Reshaping a nanobody against a small cysteine-rich protein

The target, a cysteine-rich small domain-containing protein, had this sequence: MVNTTTENYKFFQHKNCEFFPCHKTNKPEDFNCLFCYCPLYALGDKCGGNFQYTDTGFKDCTNCMFPHVRNNYDKILERYQDIIAVAARNSEKK

The starting binder, a nanobody numbered here sequentially rather than by an antibody scheme, had this one: DVQLVESGGGLVQPGGSLRLSCAYSGSTFGIIRMDWYRQAPGKERELVAGIRFLGYYYADSTNYADSVKGRFTISRDSAKNTVYLQMNSLKPEDTAVYYCNALRMIHHRVLHYWGQGTQVTVSS

Predicted complex (target, then binder):
């Protein structure tokens, strides 16, 4: 970290993205792009977000605002140990 | 965007064979599955065969409707950006417009793209 007196690392908007804002929102000025590829995605149905599975089994997050809500940064970071557990299970052969 | 162009349809006798092709182009990054659907007149569109692109470390996986299993084979040639449907032992019941579908995932959002379809007619 270069500067620890602010929390600029918790928020980012990619306004030039062709999909911005890529979810329906009535507060586009607070739309967070930092977690565009949500780290909780790999938790499947245990992610705590608003998702549905397609008929062919793919997790679809089109209607999920959870990672895009500006004040949800800390809530996502609280799930870090769950993400580590998934990575550990994927490394096990036995 | 993604463009899909189907080809290879036509008229064939029962017991014959056809090979359908679906060429995909444009913004193809993020395509994770391609499917063949078919729709006969007065019927709902139904999934015929699908191929799931499983990434670098895994082979593609395929699935089929029970009515075509053992007769139809889906495959892809990633170098040519083309998915094939080999249809053998064709029956009059296979008569339909066949549609290619690509499922693209970007930012964990699902997008579907459709071709215009190709007619397959199985008739004596």
């Amino acid at each position: 970290m270069v500067n620890t007196t602010t929390e600029n690392y918790k928020f980012f908007q990619h306004k030039n993205c062709e999909f911005f804002p890529c979810h329906k929102t009535n507060k586009p000025e607070d739309f967070n792009c930092l977690f565009c590829y949500c780290p909780l995605y790999a938790l499947g149905d245990k992610c705590g977000g608003n998702f549905q599975y397609t008929d062919t089994g793919f997790k679809d997050c089109t209607n999920c605002m959870f990672p895009h809500v500006r004040n949800n940064y800390d809530k996502i970071l609280e799930r870090y140990q769950d993400i580590i557990a998934v990575a550990a299970r994927n490394s096990e052969k036995k | 965007d993604v463009q899909l162009v189907e080809s290879g349809g036509g008229l064939v006798q029962p017991g014959g064979s056809l090979r359908l092709s679906c060429a995909y182009s444009g913004s193809t990054f993020g395509i994770i599955r391609m499917d063949w659907y078919r729709q006969a007149p007065g019927k709902e569109r139904e999934l015929v065969a699908g191929i799931r692109f499983l990434g670098y470390y895994y082979a593609d996986s395929t699935n089929y409707a029970d009515s075509v299993k053992g007769r139809f084979t889906i495959s892809r040639d990633s170098a040519k950006n083309t998915v094939y449907l080999q249809m053998n032992s064709l029956k009059p019941e296979d008569t339909a417009v066949y549609y290619c579908n690509a499922l693209r995932m970007i930012h964990h959002r699902v997008l579907h793209y459709w071709g215009q379809g190709t007619q397959v007619t199985v008739s004596s």

The site on the target included loop residues Phe19, Cys22, His23, Cys36, Tyr37 and Cys38, and Tyr41 in a helix. Alongside ran the stretch from Thr54 to Thr62, part strand and part loop. The binder's CDR3 made most of the starting contacts, while CDR1 and CDR2 met the target's Thr56 and Phe58. Every structure and outcome here was computed, and none was measured.

The first variant was Arg109→Phe + Val110→Tyr, both in CDR3. Arg109 had rested against the target's Cys22 and His23, hydrogen bonding to the Cys22 backbone, and Val110 had touched its Thr54 and Asp60. The pair scored far below the starting design. No reliable binding arrangement emerged, so crowding by the new rings was only a possible explanation.

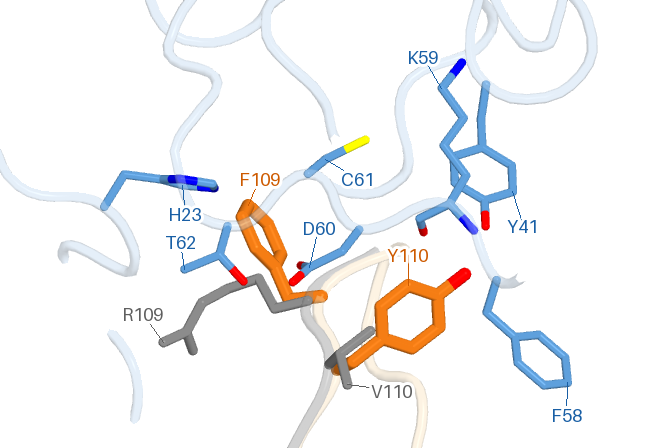
Arg109→Phe + Val110→Tyr laid onto the earlier design's pose near the target's His23, Asp60 and Thr62, with old side chains gray, new ones orange and target residues blue. Each close-up shows one of several predicted models, with close polar atoms joined by dashes; the text goes by what most predictions agree on, which may be fewer bonds.

Next came Arg52→Asn + His108→Tyr. In CDR2, Arg52 had contacted the target's Phe58 and hydrogen bonded to its Thr56 backbone. In CDR3, His108 had sat among the target's Tyr37, Cys38, Tyr41 and Cys61, bonding backbone to backbone with Cys61. The combination was predicted to be helpful and became the running best. Asn52 kept only the Phe58 contact, Tyr108 kept all of histidine's partners, and Val110 gained a backbone bond to the target's Thr62. A larger ring may have filled that aromatic, sulfur-rich patch better, though the two swaps could not be credited separately.

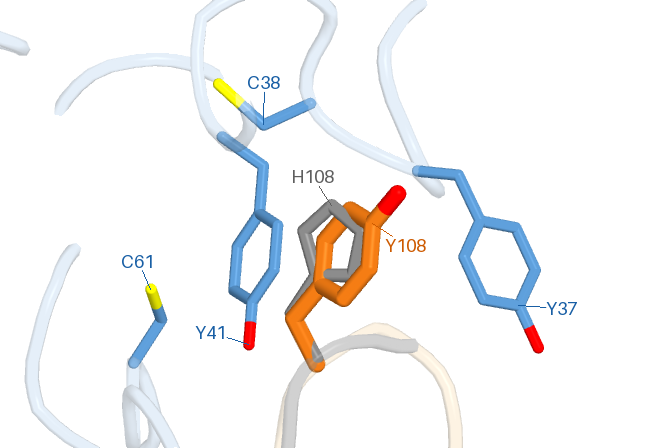
His108→Tyr among the target's Tyr37, Cys38, Tyr41 and Cys61.

Leu54→Gly + His112→Tyr changed a CDR2 and a CDR3 residue, neither in steady contact with the target. This variant scored above the running best, and both swaps were carried forward. Gly54 still had no steady partner and Tyr112 only grazed the target's Thr54, so the contacts did not explain the gain.

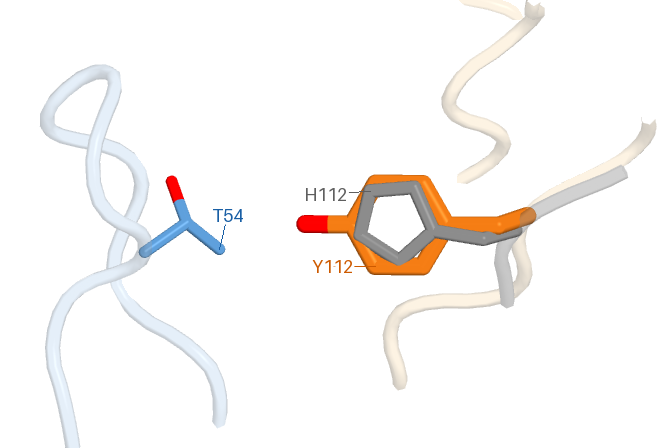
His112→Tyr beside the target's Thr54.

In Arg33→Val + Tyr108→Leu, the CDR1 arginine had lain against the target's Thr56 and Phe58, and the tyrosine had occupied the patch around its Tyr37 and Tyr41. The prediction was that these swaps were very harmful. Val33 reached only Phe58, while Leu108 kept the backbone bond to Cys61 but no longer packed against it. Leucine may have been a poor substitute for a flat ring, but either swap could have been responsible.

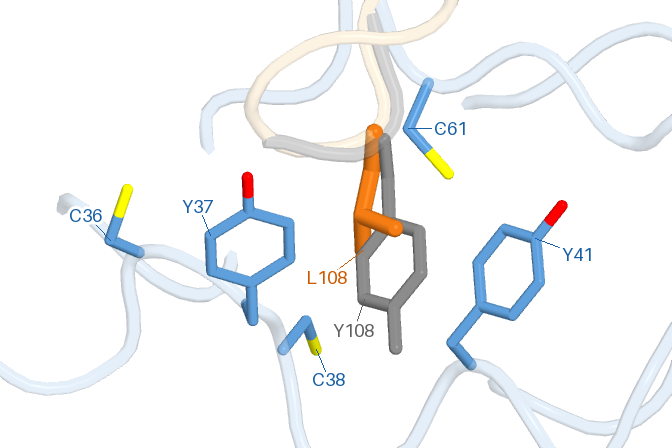
Tyr108→Leu with the target's Tyr37, Cys38, Tyr41 and Cys61.

Met105→Phe + Arg109→Glu followed. Met105, in CDR3, had brushed the target's Tyr41, Phe58 and Lys59, and Arg109 now touched Thr62 as well as Cys22 and His23. The result fell far below the running best. Phe105 settled against Tyr41, and Glu109 traded the Cys22 hydrogen bond for one to His23. Perhaps the ring was too bulky, or the negative charge was unwelcome near the target's Asp60.

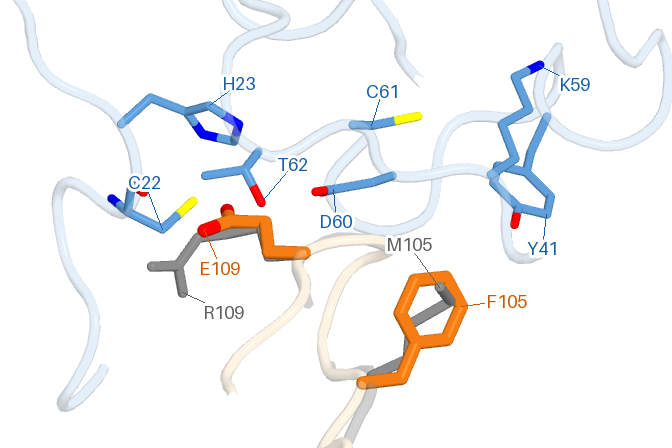
Met105→Phe + Arg109→Glu near the target's Cys22, His23, Tyr41 and Asp60.

Arg33→Gln was a single swap of the residue lying on the target's Thr56 and Phe58. It was predicted to be harmful. Glutamine kept both contacts and even added a hydrogen bond to Thr56, so the contacts gave no reason for the loss. An extra hydrogen bond did not guarantee a better design.

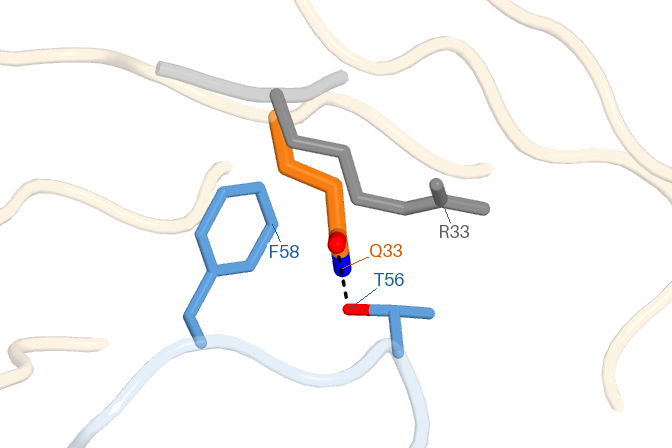
Arg33→Gln next to the target's Thr56 and Phe58.

Ile106→Gln + Tyr112→Ile altered the CDR3 residue resting on the target's Phe19 and the one grazing its Thr54. Together they scored below the running best. Gln106 still met Phe19, Ile112 had no steady contact, and the binder's His107 lost its backbone hydrogen bond to the target's Tyr37. A polar amide was plausibly a poorer partner for the phenyl ring than isoleucine.

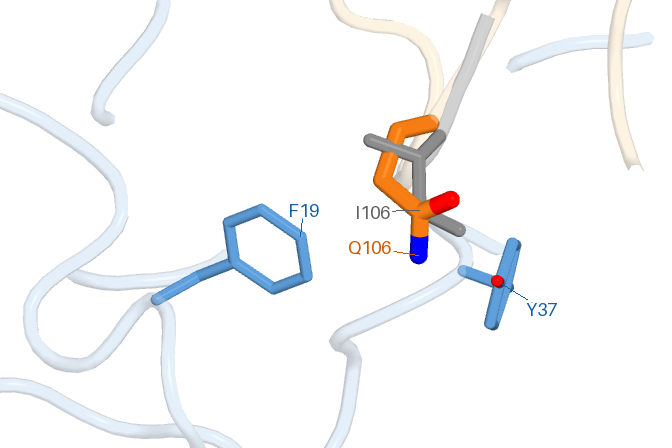
Ile106→Gln near the target's Phe19 and Tyr37.

Val110→Gly removed a side chain that had leaned on the target's Thr54 and Asp60, with its backbone bonded to Thr62. This one swap was predicted to be very harmful. Glycine made only faint contact with Asp60 and Thr62, and the hydrogen bond disappeared. Valine had probably supplied both packing and a stiffer backbone suited to lying along a strand.

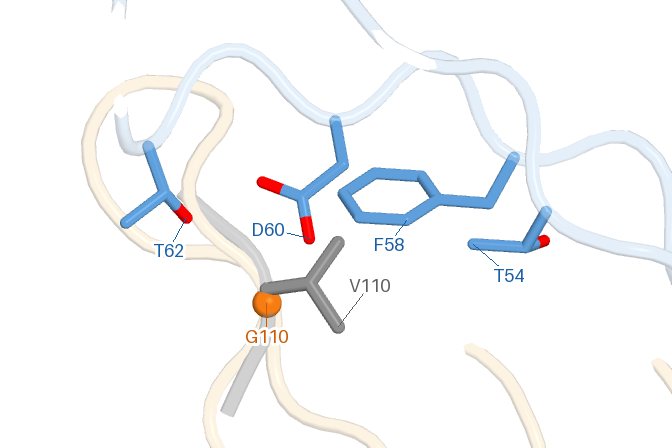
Val110→Gly with the target's Thr54, Asp60 and Thr62.

Then came Asn52→His + Tyr108→Arg, replacing a contact with the target's Phe58 and the ring beside its Tyr37 and Tyr41. The variant scored far below the running best. His52 still touched Phe58. Arg108 left both tyrosines, reaching the target's His23 and Pro67 and hydrogen bonding to His68 and the Cys64 backbone, while the binder's His107 also lost hold of the target's Tyr37. The new polar contacts apparently did not repay the lost aromatic packing, although His52 may have shared the blame.

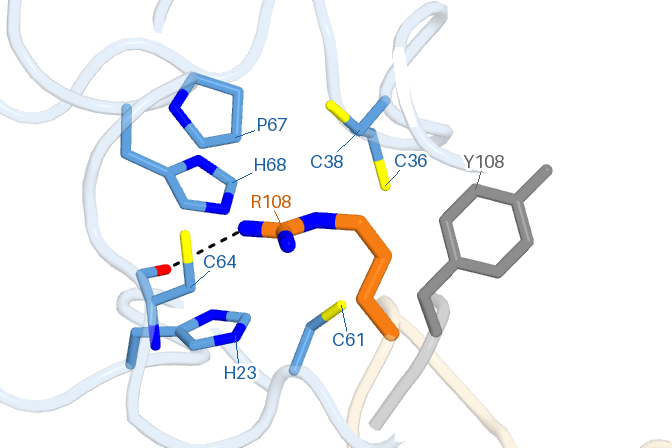
Tyr108→Arg with the target's His23, Cys61, Cys64, Pro67 and His68.

Arg33→Gly stripped away the side chain on the target's Thr56 and Phe58. It was predicted to be helpful, and it joined the running best. Gly33 scarcely reached Phe58, but three other contacts appeared. The binder's framework Tyr37 hydrogen bonded to the target's Asp55, framework Leu47 met the target's Thr56, and Asn52 bonded to the Thr56 backbone, although His107 lost its backbone bond to the target's Tyr37. Clearing the space probably let this target loop settle against the framework, which glutamine and valine had not achieved.

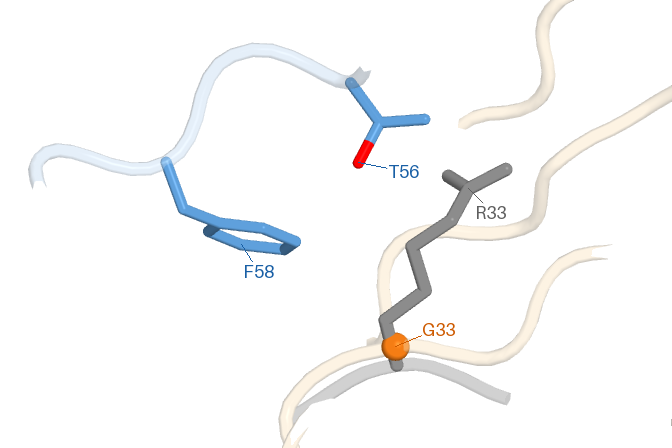
Arg33→Gly beside the target's Thr56 and Phe58.

Asp35→Asn + Arg109→Met paired a CDR1 residue just touching the target's Thr56 with the arginine on its Cys22, His23 and Thr62. The change was predicted to be harmless, but with no gain it was not kept. Asn35 remained marginal, Met109 preserved the packing without the Cys22 hydrogen bond, and Val110 picked up a backbone bond to Thr62. This suggested that a long, flexible side chain mattered more at 109 than a positive charge.

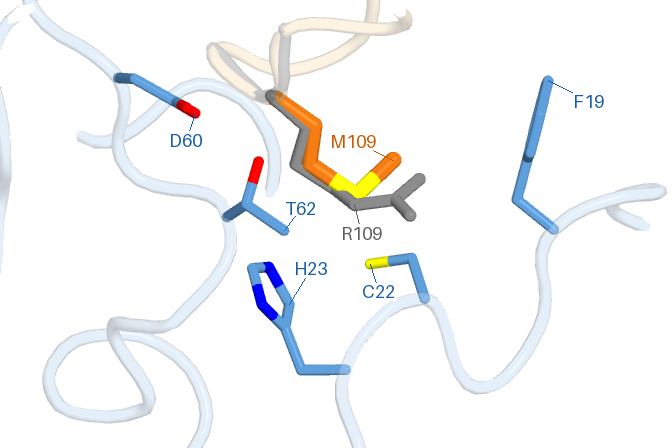
Arg109→Met against the target's Cys22, His23 and Thr62.

Asn52→Ile replaced the amide that now bonded to the target's Thr56 backbone and touched Phe58. It scored below the running best. Isoleucine kept the Phe58 contact, but its hydrocarbon side chain could not make the hydrogen bond, which was the likely cost. His107 regained its bond to the target's Tyr37 without rescuing the design.

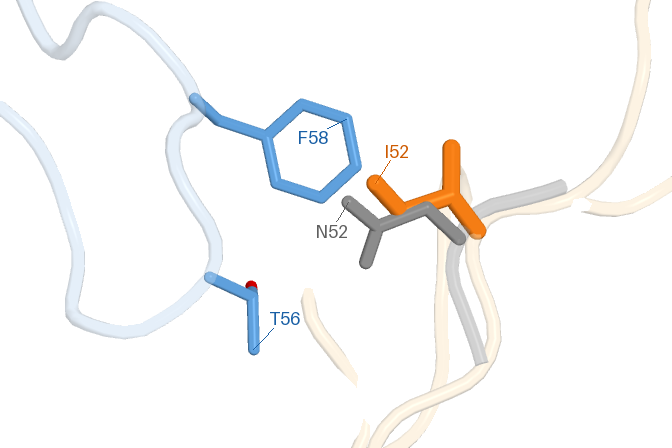
Asn52→Ile by the target's Thr56 and Phe58.

Asp35→Gly took away the light touch on the target's Thr56. The swap came out harmless in the prediction, and the running best stood. Gly35 had no steady contact, suggesting that the aspartate had contributed little.

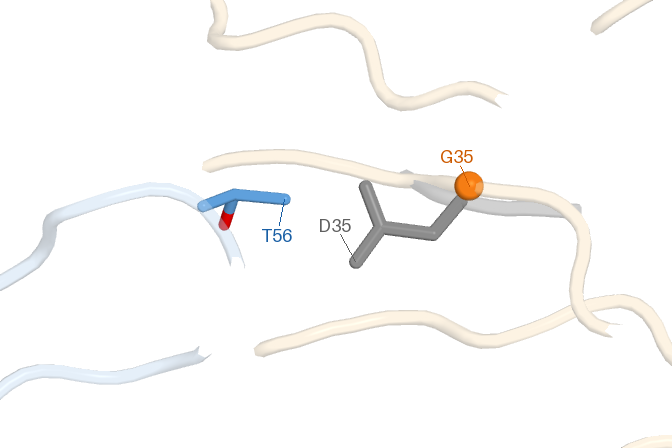
Asp35→Gly near the target's Thr56.

Asn52→Tyr + Tyr108→Val changed both the partner of the target's Thr56 and Phe58 and the ring among its Tyr37, Cys38, Tyr41 and Cys61. This pair was predicted to be very harmful. The complex could not be modelled with confidence, leaving no contacts to interpret. Too much bulk at 52, too little at 108, or both could have been the cause.

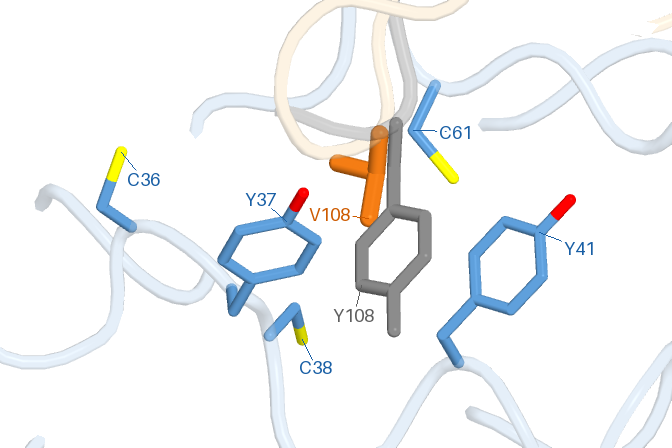
Tyr108→Val with the target's Tyr37, Cys38, Tyr41 and Cys61.

Tyr112→Asp replaced a ring that skimmed the target's Thr54 and Asp60. It scored about level with the running best and was not adopted. Asp112 had no steady partner, so this position seemed peripheral.

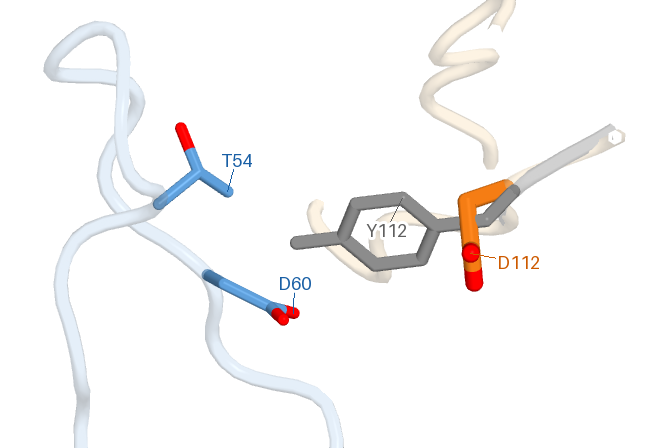
Tyr112→Asp near the target's Thr54 and Asp60.

Arg109→Lys + Val110→Ala shortened the CDR3 neighbours that covered the target's Cys22, His23 and Thr62, and its Thr54 and Asp60. The predicted effect was harmful. Lys109 kept the Cys22 hydrogen bond but stopped packing on Cys22 and His23, and Ala110 lost Thr54 while bonding through its backbone to Asp60 and Thr62. His107 gained contact with the target's Phe19 and a bond to its Tyr37. The lost packing at 109, 110 or both seemed to outweigh those additions.

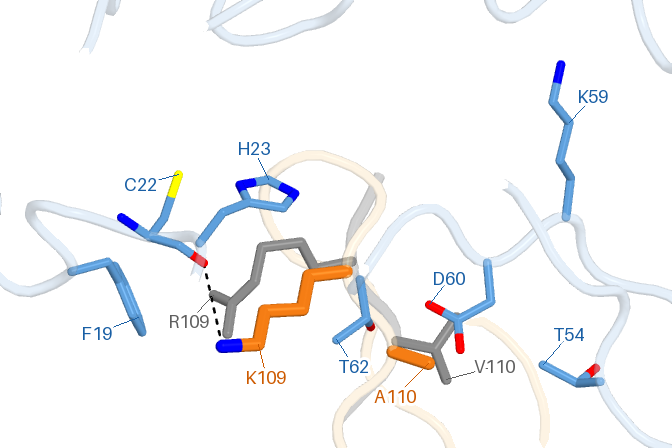
Arg109→Lys + Val110→Ala with the target's Cys22, His23, Thr54, Asp60 and Thr62.

Asp35→Gly + Tyr108→Ile removed the faint contact with the target's Thr56 and the ring beside its Tyr37 and Tyr41. The variant scored far below the running best. Gly35 again had no steady partner, Ile108 lost the target's Tyr37, and Val110 slipped off Thr54. Because Asp35→Gly alone had been harmless, the isoleucine was the likely cause, probably being too short to span the patch.

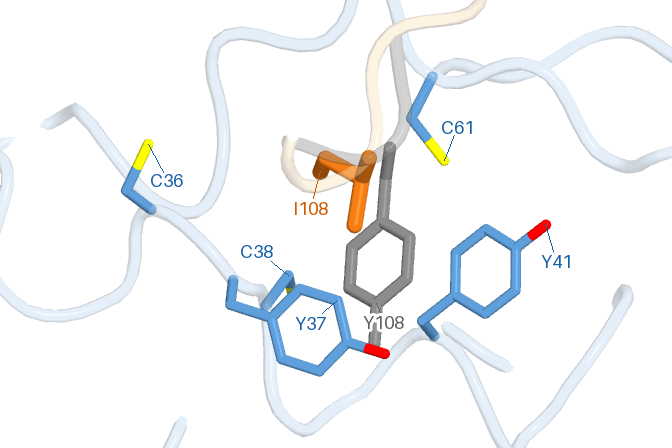
Tyr108→Ile among the target's Tyr37, Cys38, Tyr41 and Cys61.

The best design overall therefore carried Arg33→Gly + Arg52→Asn + Leu54→Gly + His108→Tyr + His112→Tyr. It scored far above the start, with a moderately confident predicted interface, and its sequence was: DVQLVESGGGLVQPGGSLRLSCAYSGSTFGIIGMDWYRQAPGKERELVAGINFGGYYYADSTNYADSVKGRFTISRDSAKNTVYLQMNSLKPEDTAVYYCNALRMIHYRVLYYWGQGTQVTVSS

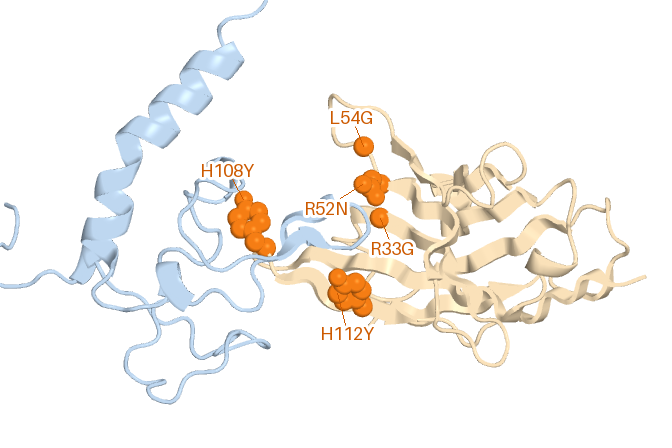
The final complex, with the target pale blue, the binder pale orange and the side chains that differ from the start as orange spheres.

For this target, the predictions favored a binder anchored through CDR3. They favored an aromatic ring at 108, set among the target's Tyr37, Cys38, Tyr41 and Cys61, and valine at 110 along its Thr54 and Asp60. Position 109 suited a long side chain, arginine or methionine, across the target's Cys22 and His23, and, on thinner evidence, 106 suited a hydrophobic one against its Phe19.

Around the target's Asp55, Thr56 and Phe58, the predictions favored glycine at the binder's 33, leaving room for framework contacts, and a compact hydrogen-bonding residue such as asparagine at 52. The binder's Ile32 and Leu103 also rested on Phe58 but were never varied, and positions 35 and 112 appeared tolerant. The things to avoid were an aliphatic residue or arginine at 108, shrinking Val110, and trading away packing for extra hydrogen bonds. Paired rings at 109 and 110, and glutamate at 109 with phenylalanine at 105, were also strongly disfavored.